# Fitting a helical minibinder to a glyoxalase-family protein

A tryptophan sits beside a phenylalanine on a loop of the target, next to strands rich in methionine. The target is a glyoxalase/fosfomycin resistance/dioxygenase domain-containing protein from Xanthomonadaceae, and the binder has 63 residues and two helices.

Target: MHITPYLYFEGTCCAAFAHYQRVLGGELMLTTYAQMPPHAGSQVAIDAAAADLVMHVTLAGSDGPRLMGSDMPPGQRLQGAKPVSVGLGFDDTLEAERAYAALAEGGQVQMPFGETFWAEGFGMCTDRFGIQWLVNGRDRSL

Starting binder: MSEEERDKELKEEMFKVYEEYYEAAKKDGDPEAILALMAILAFFFRALVRRRLRRRRRRRRRR

Folding the sequences together gives this model.
Amino acid sequence: MHITPYLYFEGTCCAAFAHYQRVLGGELMLTTYAQMPPHAGSQVAIDAAAADLVMHVTLAGSDGPRLMGSDMPPGQRLQGAKPVSVGLGFDDTLEAERAYAALAEGGQVQMPFGETFWAEGFGMCTDRFGIQWLVNGRDRSL
Amino acid sequence: MSEEERDKELKEEMFKVYEEYYEAAKKDGDPEAILALMAILAFFFRALVRRRLRRRRRRRRRR
């Protein structure tokens, strides 16, 4: 079981993670909104508003992911939402499901725990104390 | 197909999913719907990162 914080930014994610890499070491693996291919979406919106906005970044060590982050999409703000969530990764999907259920009890479900194309199980909830959790079972063989 | 080509295909598939659901979430104006979509992306990209790190460990052990 691994715990990885996920940090939300409003345009400063790239600068923040460059700083974190300098302080903590490790490797950055980064994808921007501008890297999205122009098919169903607007090429103009991606080119202009998303040029430097980070869709996902991971700061990784030799032991795996250590810290994750992203910028809000163009034109979106946190609006009082907390800028941090806690990611849980399990090797055992049944253990992940049990943990998810316990965390969600008395709270709010944003995504029920279920299969995805990258994982045997994944869910998102806010617990009764207001903390957001992202729970992932075993990764599928991709 | 190489592991890198497969990573690219998976990322392109996720980009399509993101665009489809982002337009729907944006219409609602609900920041929680946007954060849910970002959480899906976060764990998808985490899975890609883990694939890459496992490949590097295998290469080191073969050397």

All structures and binding outcomes here are computed, and none has been measured. Each step mutates the reference, meaning the best design so far. Mutated residues are the binder's, and the partners they touch are the target's.

## Helix 2 and the target's strands

Step 1. Might changing arginine 46 to histidine, where the arginine rests on target Met68, be expected to weaken binding?

Prediction: Yes, poorer binding is expected. The binder cannot be placed reliably; histidine may be too short to reach as arginine does.

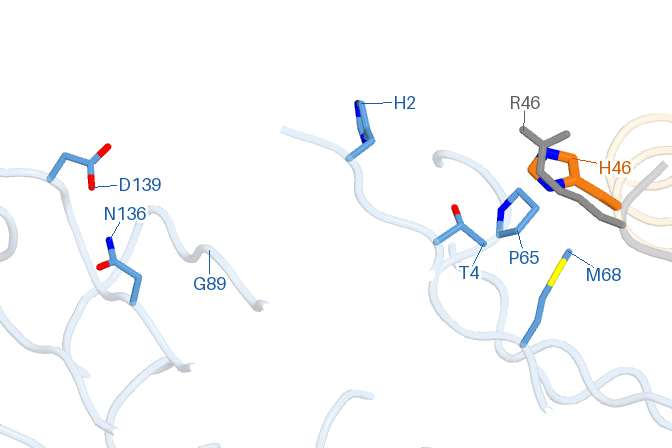
Arginine 46 to histidine near target Pro65 and Met68, with the old side chain gray, the new one orange and target residues blue. Throughout, dashed lines are the polar contacts of just the one model drawn; the text follows the consensus of the predictions, so the two can differ.

Step 2 changes alanine 39 to leucine and phenylalanine 45 to glutamine. The alanine touches Met124 and Leu134, the phenylalanine Thr31, Met55 and His56. Does the modelled binder hold on as well as before?

Prediction: No, it holds less well, and its position is uncertain. Crowding at 39 or lost aromatic packing at 45 could be responsible.

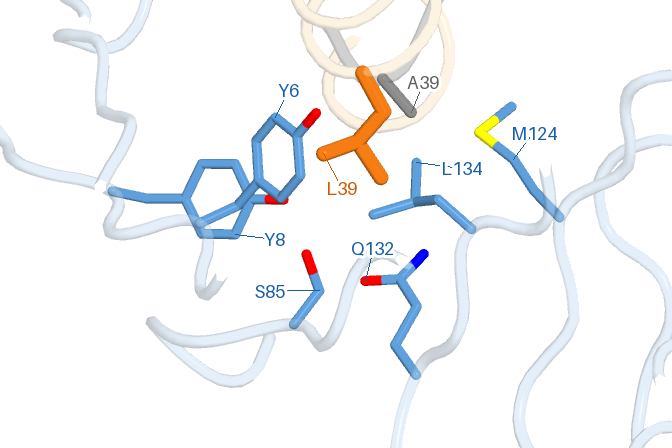
Alanine 39 to leucine near target Met124 and Leu134.

Step 3 changes isoleucine 34 to threonine and arginine 52 to glutamine. The isoleucine meets Pro73 and Gln76, the arginine Met29. Does predicted binding rise?

Prediction: No, it stays flat. Both positions keep their partners, and Thr34 adds Met72 and a hydrogen bond to Gln76. Packing lost elsewhere may offset these gains.

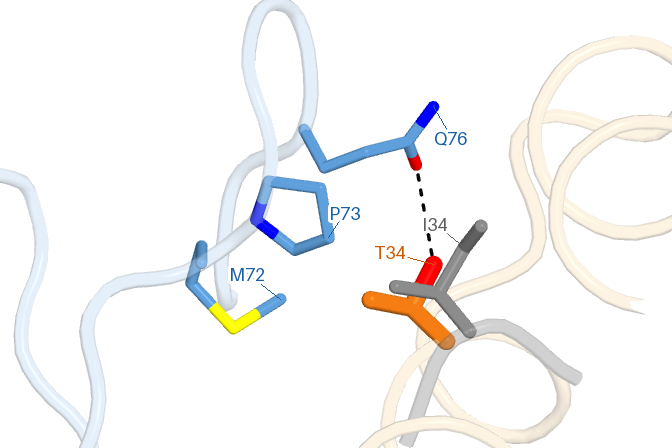
Isoleucine 34 to threonine beside target Met72, Pro73 and Gln76.

Step 4 changes phenylalanine 43 to methionine, replacing a ring set against Gly87, Leu88, Phe122, Leu134 and Asn136. Harmful or helpful?

Prediction: Helpful, apparently, and this becomes the reference. Met43 keeps all those partners except Leu88, while binder Ile40 gains Phe122 and Met124. A flexible hydrophobic chain may let the helix settle more comfortably.

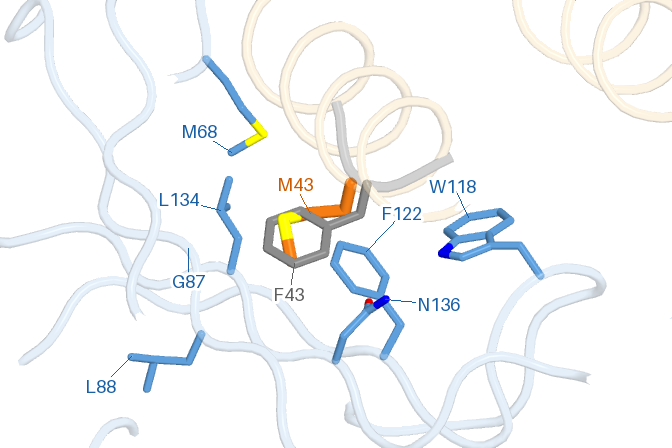
Phenylalanine 43 to methionine among target Gly87, Phe122, Leu134 and Asn136.

Step 5 changes leucine 35 to tryptophan, where the leucine touches Tyr8 and Met72. Would skipping it mean missing a better predicted binder?

Prediction: No, binding declines sharply. Trp35 keeps Tyr8 and trades Met72 for Ala81, Lys82, Met124 and Gln132, while binder residues 36, 38 and 40 lose contacts. The bulky ring probably displaces the helix.

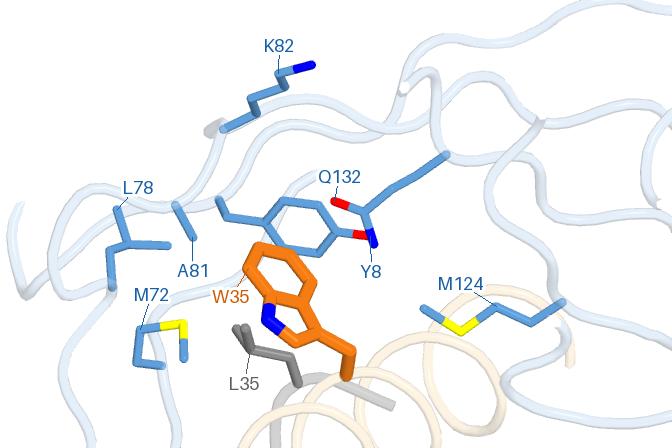
Leucine 35 to tryptophan near target Tyr8, Met72 and Lys82.

## Both helices and the surrounding loops

Step 6 changes glutamate 19 to valine and arginine 51 to lysine. The glutamate hydrogen-bonds to target His39 and Ser42; the arginine grazes Ser141 and Leu142. Should we expect poorer binding?

Prediction: No, binding should be similar. Val19 only brushes Met36 and Ser42, while Lys51 lies against Leu142. The lost hydrogen bonds seem dispensable or compensated.

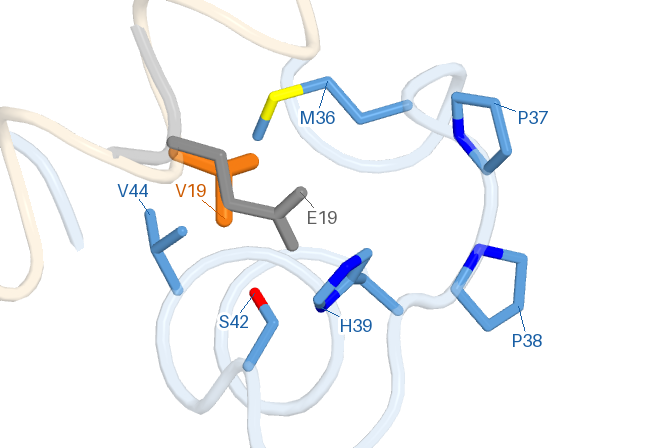
Glutamate 19 to valine near target Met36, His39 and Ser42.

Step 7 changes methionine 14 to valine, phenylalanine 15 to isoleucine and methionine 38 to phenylalanine. Binder Met14 touches Phe117 and Trp118; Phe15 touches Met36, Pro37 and Met55; Met38 touches Tyr8, Met72 and Pro73, its backbone hydrogen-bonding to Tyr6. Does the modelled binder hold on as well?

Prediction: No, far less well, with no dependable placement. Shorter branched residues may leave gaps, or the new ring may clash.

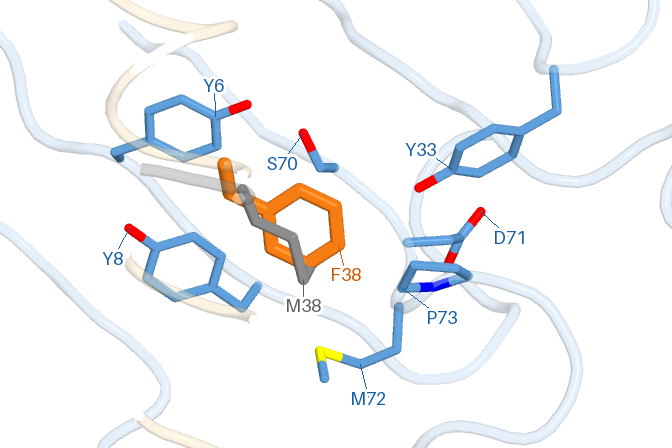
Methionine 38 to phenylalanine near target Tyr6, Tyr8 and Met72.

Step 8 changes lysine 26 to alanine, where the lysine skims target Gln43. Does computed binding rise?

Prediction: No, it stays level. Ala26 hardly reaches Gln76, suggesting that this peripheral position contributes little.

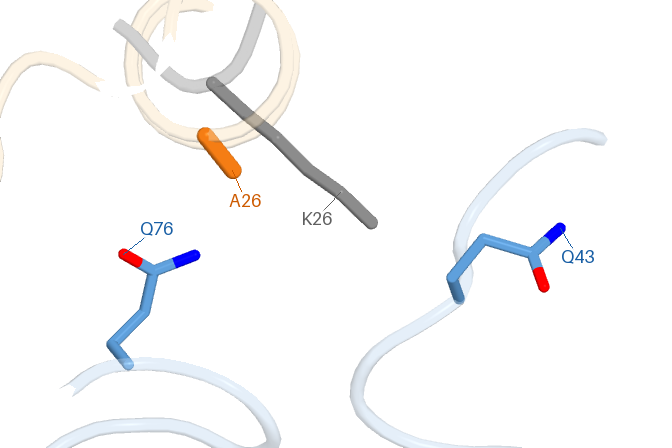
Lysine 26 to alanine near target Gln43 and Gln76.

Step 9 changes tyrosine 22 to arginine, methionine 43 to lysine and arginine 50 to serine. The tyrosine contacts Val44 and Pro73, and the methionine occupies the Phe122 and Leu134 patch. The arginine touches Pro65 and forms salt bridges with Asp91 and Asp139. Harmful or helpful?

Prediction: Very harmful, apparently, and no trustworthy complex emerges. A buried charge, lost salt bridges and a missing ring are all plausible causes.

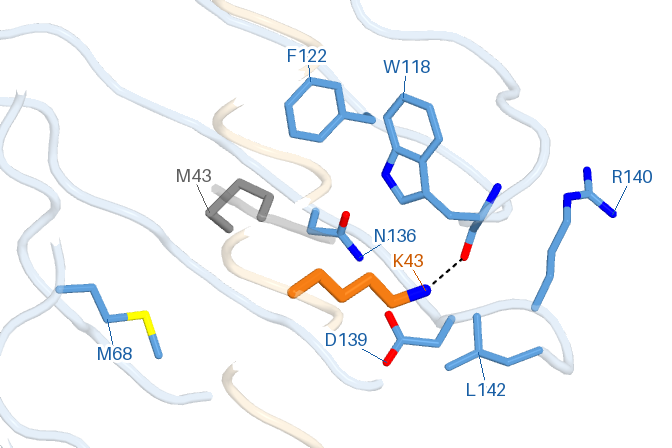
Methionine 43 to lysine near target Trp118, Phe122 and Asn136.

Step 10 changes tyrosine 22 to histidine and leucine 53 to valine. The tyrosine lies on Val44 and Pro73, the leucine on Met29 and Gly64. Would dropping this pair forfeit a predicted gain?

Prediction: No, binding declines. His22 loses Pro73 and Val53 loses Met29, so the smaller side chains probably cover too little hydrophobic surface.

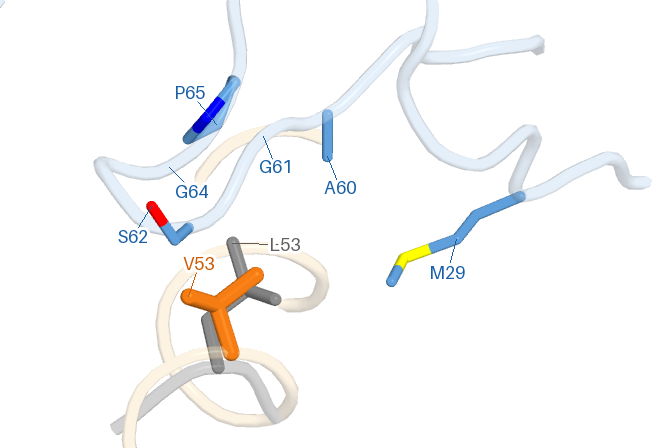
Leucine 53 to valine near target Met29 and Gly64.

## The arginine-rich stretch of helix 2

Step 11 changes arginine 51 to proline, where the arginine makes glancing contact with Ser141 and Leu142. Might poorer binding be expected?

Prediction: Yes, much poorer, with no reliable bound arrangement. Since lysine is tolerated here in step 6, proline probably acts by disrupting the helix backbone.

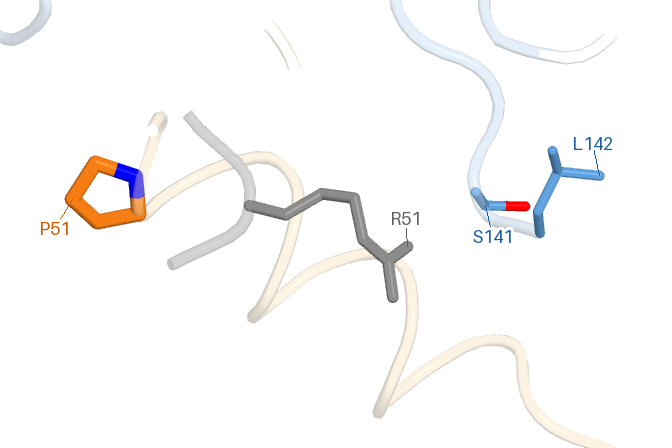
Arginine 51 to proline, laid onto the reference's pose, near target Ser141 and Leu142.

Step 12 changes arginine 46 to serine. In this reference, the arginine hydrogen-bonds to Thr4 and rests on Pro65 and Met68. Does the modelled binder keep its hold?

Prediction: No, it holds less well. Ser46 only grazes His56 and Met68, and binder Met43 loses Gly87. As with histidine, insufficient reach seems likely.

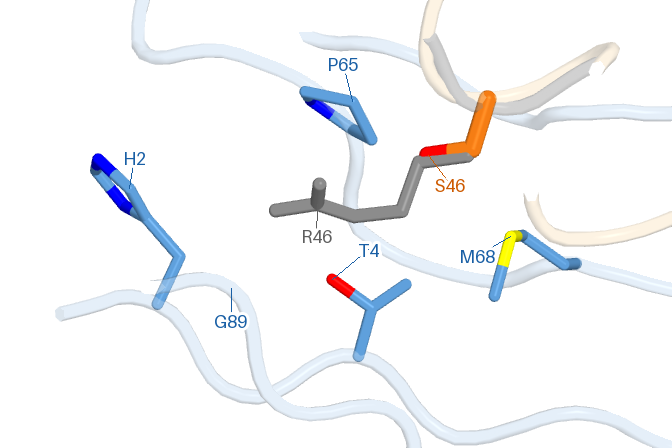
Arginine 46 to serine near target Thr4, Pro65 and Met68.

## The central faces of both helices

Step 13 changes glutamate 13 to arginine, tyrosine 18 to phenylalanine and proline 31 to glutamine. The glutamate touches Phe117; the tyrosine meets Tyr33, Met36 and Met55; the proline skims Gln79. Does predicted binding rise?

Prediction: Yes, and all three mutations join the reference. Arg13 keeps Phe117, Phe18 adds target Val44, and Gln31 hydrogen-bonds to the backbone of Arg77. Shedding the hydroxyl may suit the hydrophobic surroundings of position 18, but no mutation can be credited alone.

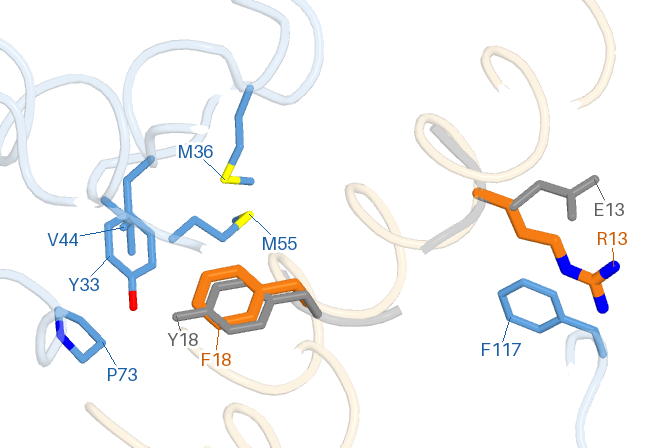
Tyrosine 18 to phenylalanine and glutamate 13 to arginine, with target Tyr33, Met36, Val44, Met55 and Phe117.

Step 14 changes alanine 42 to tyrosine, where the alanine sits against Tyr6 and Met68. Harmful or helpful?

Prediction: Very harmful, apparently. Tyr42 adds Gly87 and Leu134, but binder Leu10, Ala36 and Met38 lose contacts. The ring may wedge the helix away from the strands.

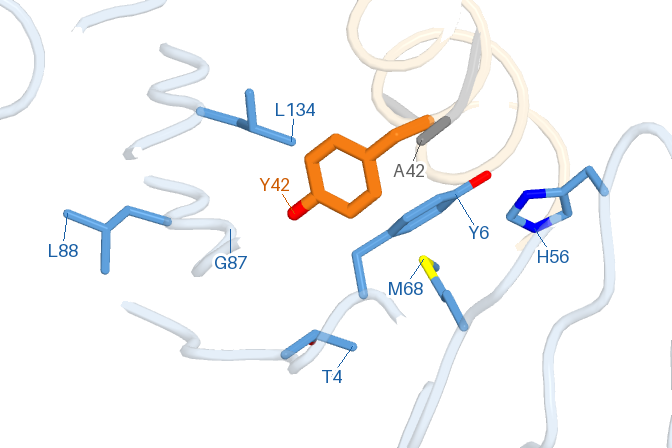
Alanine 42 to tyrosine among target Tyr6, Met68, Gly87 and Leu134.

Step 15 changes methionine 14 to phenylalanine, phenylalanine 18 to asparagine and arginine 54 to threonine. Binder Met14 lies on Phe117 and Trp118; Phe18 on Tyr33, Met36, Val44 and Met55; and Arg54 forms a salt bridge with Asp139. Would omitting this variant mean missing a better predicted binder?

Prediction: No, binding falls steeply, and the binder's placement is unresolved. Polar asparagine in a hydrophobic cluster is one suspect, alongside crowding at 14 and the lost salt bridge.

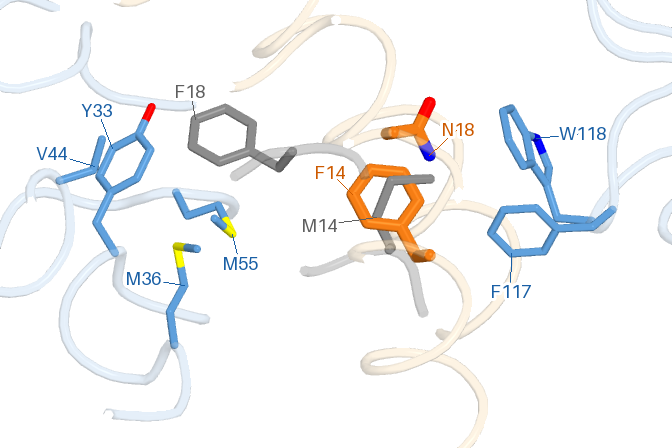
Phenylalanine 18 to asparagine and methionine 14 to phenylalanine, laid onto the reference's pose, near target Tyr33, Met55, Phe117 and Trp118.

Step 16 changes glutamate 19 to glutamine and arginine 46 to tyrosine. The glutamate touches Met36 and hydrogen-bonds to the backbone of Ser42; the arginine still engages Thr4, Pro65 and Met68. Might weaker binding be expected?

Prediction: No, it should bind better, and both mutations are kept. Gln19 contacts Met36, His39 and Ser42 and hydrogen-bonds to the backbone of Pro37. Tyr46 gives up Thr4, keeps Pro65 and Met68, and adds Gly89. Tyrosine may supply the reach that histidine and serine lack, although its effect is not isolated.

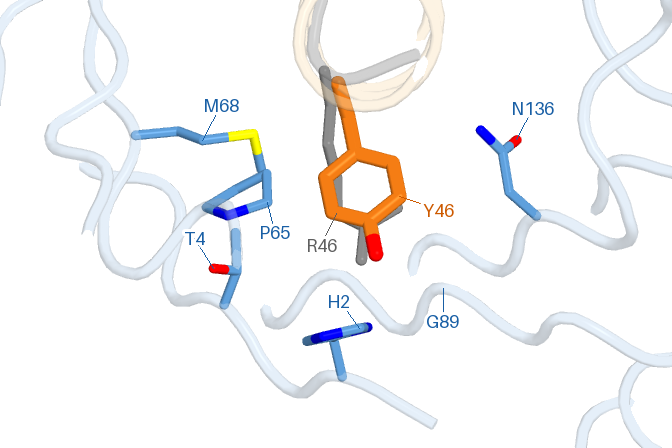
Arginine 46 to tyrosine near target Pro65, Met68 and Gly89.

## The whole interface

The best design combines steps 4, 13 and 16 and is predicted to bind far better than the start.

Final binder: MSEEERDKELKERMFKVFQEYYEAAKKDGDQEAILALMAILAMFFYALVRRRLRRRRRRRRRR

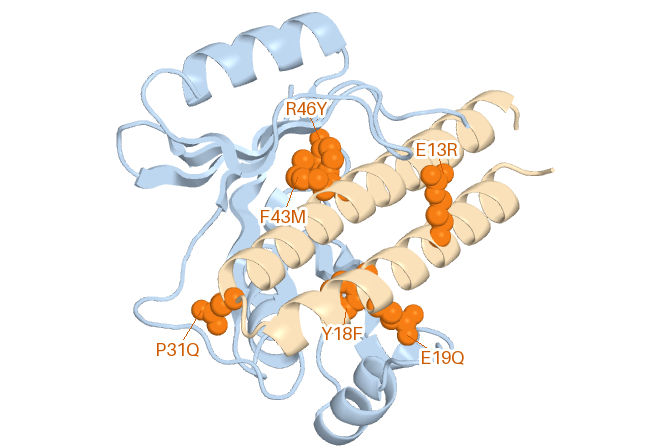
The final complex, with the target pale blue, the binder pale orange and side chains that differ from the start as orange spheres.

What does this target want? The predictions favor a hydrophobic face with carefully matched side-chain sizes. On binder helix 2, that means methionine over phenylalanine at 43, leucine over tryptophan at 35, small alanine at 42, and a long side chain, tyrosine or arginine, at 46.

Less certainly, since the evidence comes from combined mutations, they favor binder Met14, Phe15, Phe18 and Tyr22 on helix 1, and Met38, Ala39, Phe45 and Leu53 on helix 2. Around this core, glutamines at 19 and 31 hydrogen-bond to target loop backbones, while arginines at 50 and 54 pair with target aspartates.

The predictions discourage bulky rings at 35 and 42, even when they add contacts, along with short side chains at 46, proline at 51 and, probably, charged or polar replacements at 18 and 43.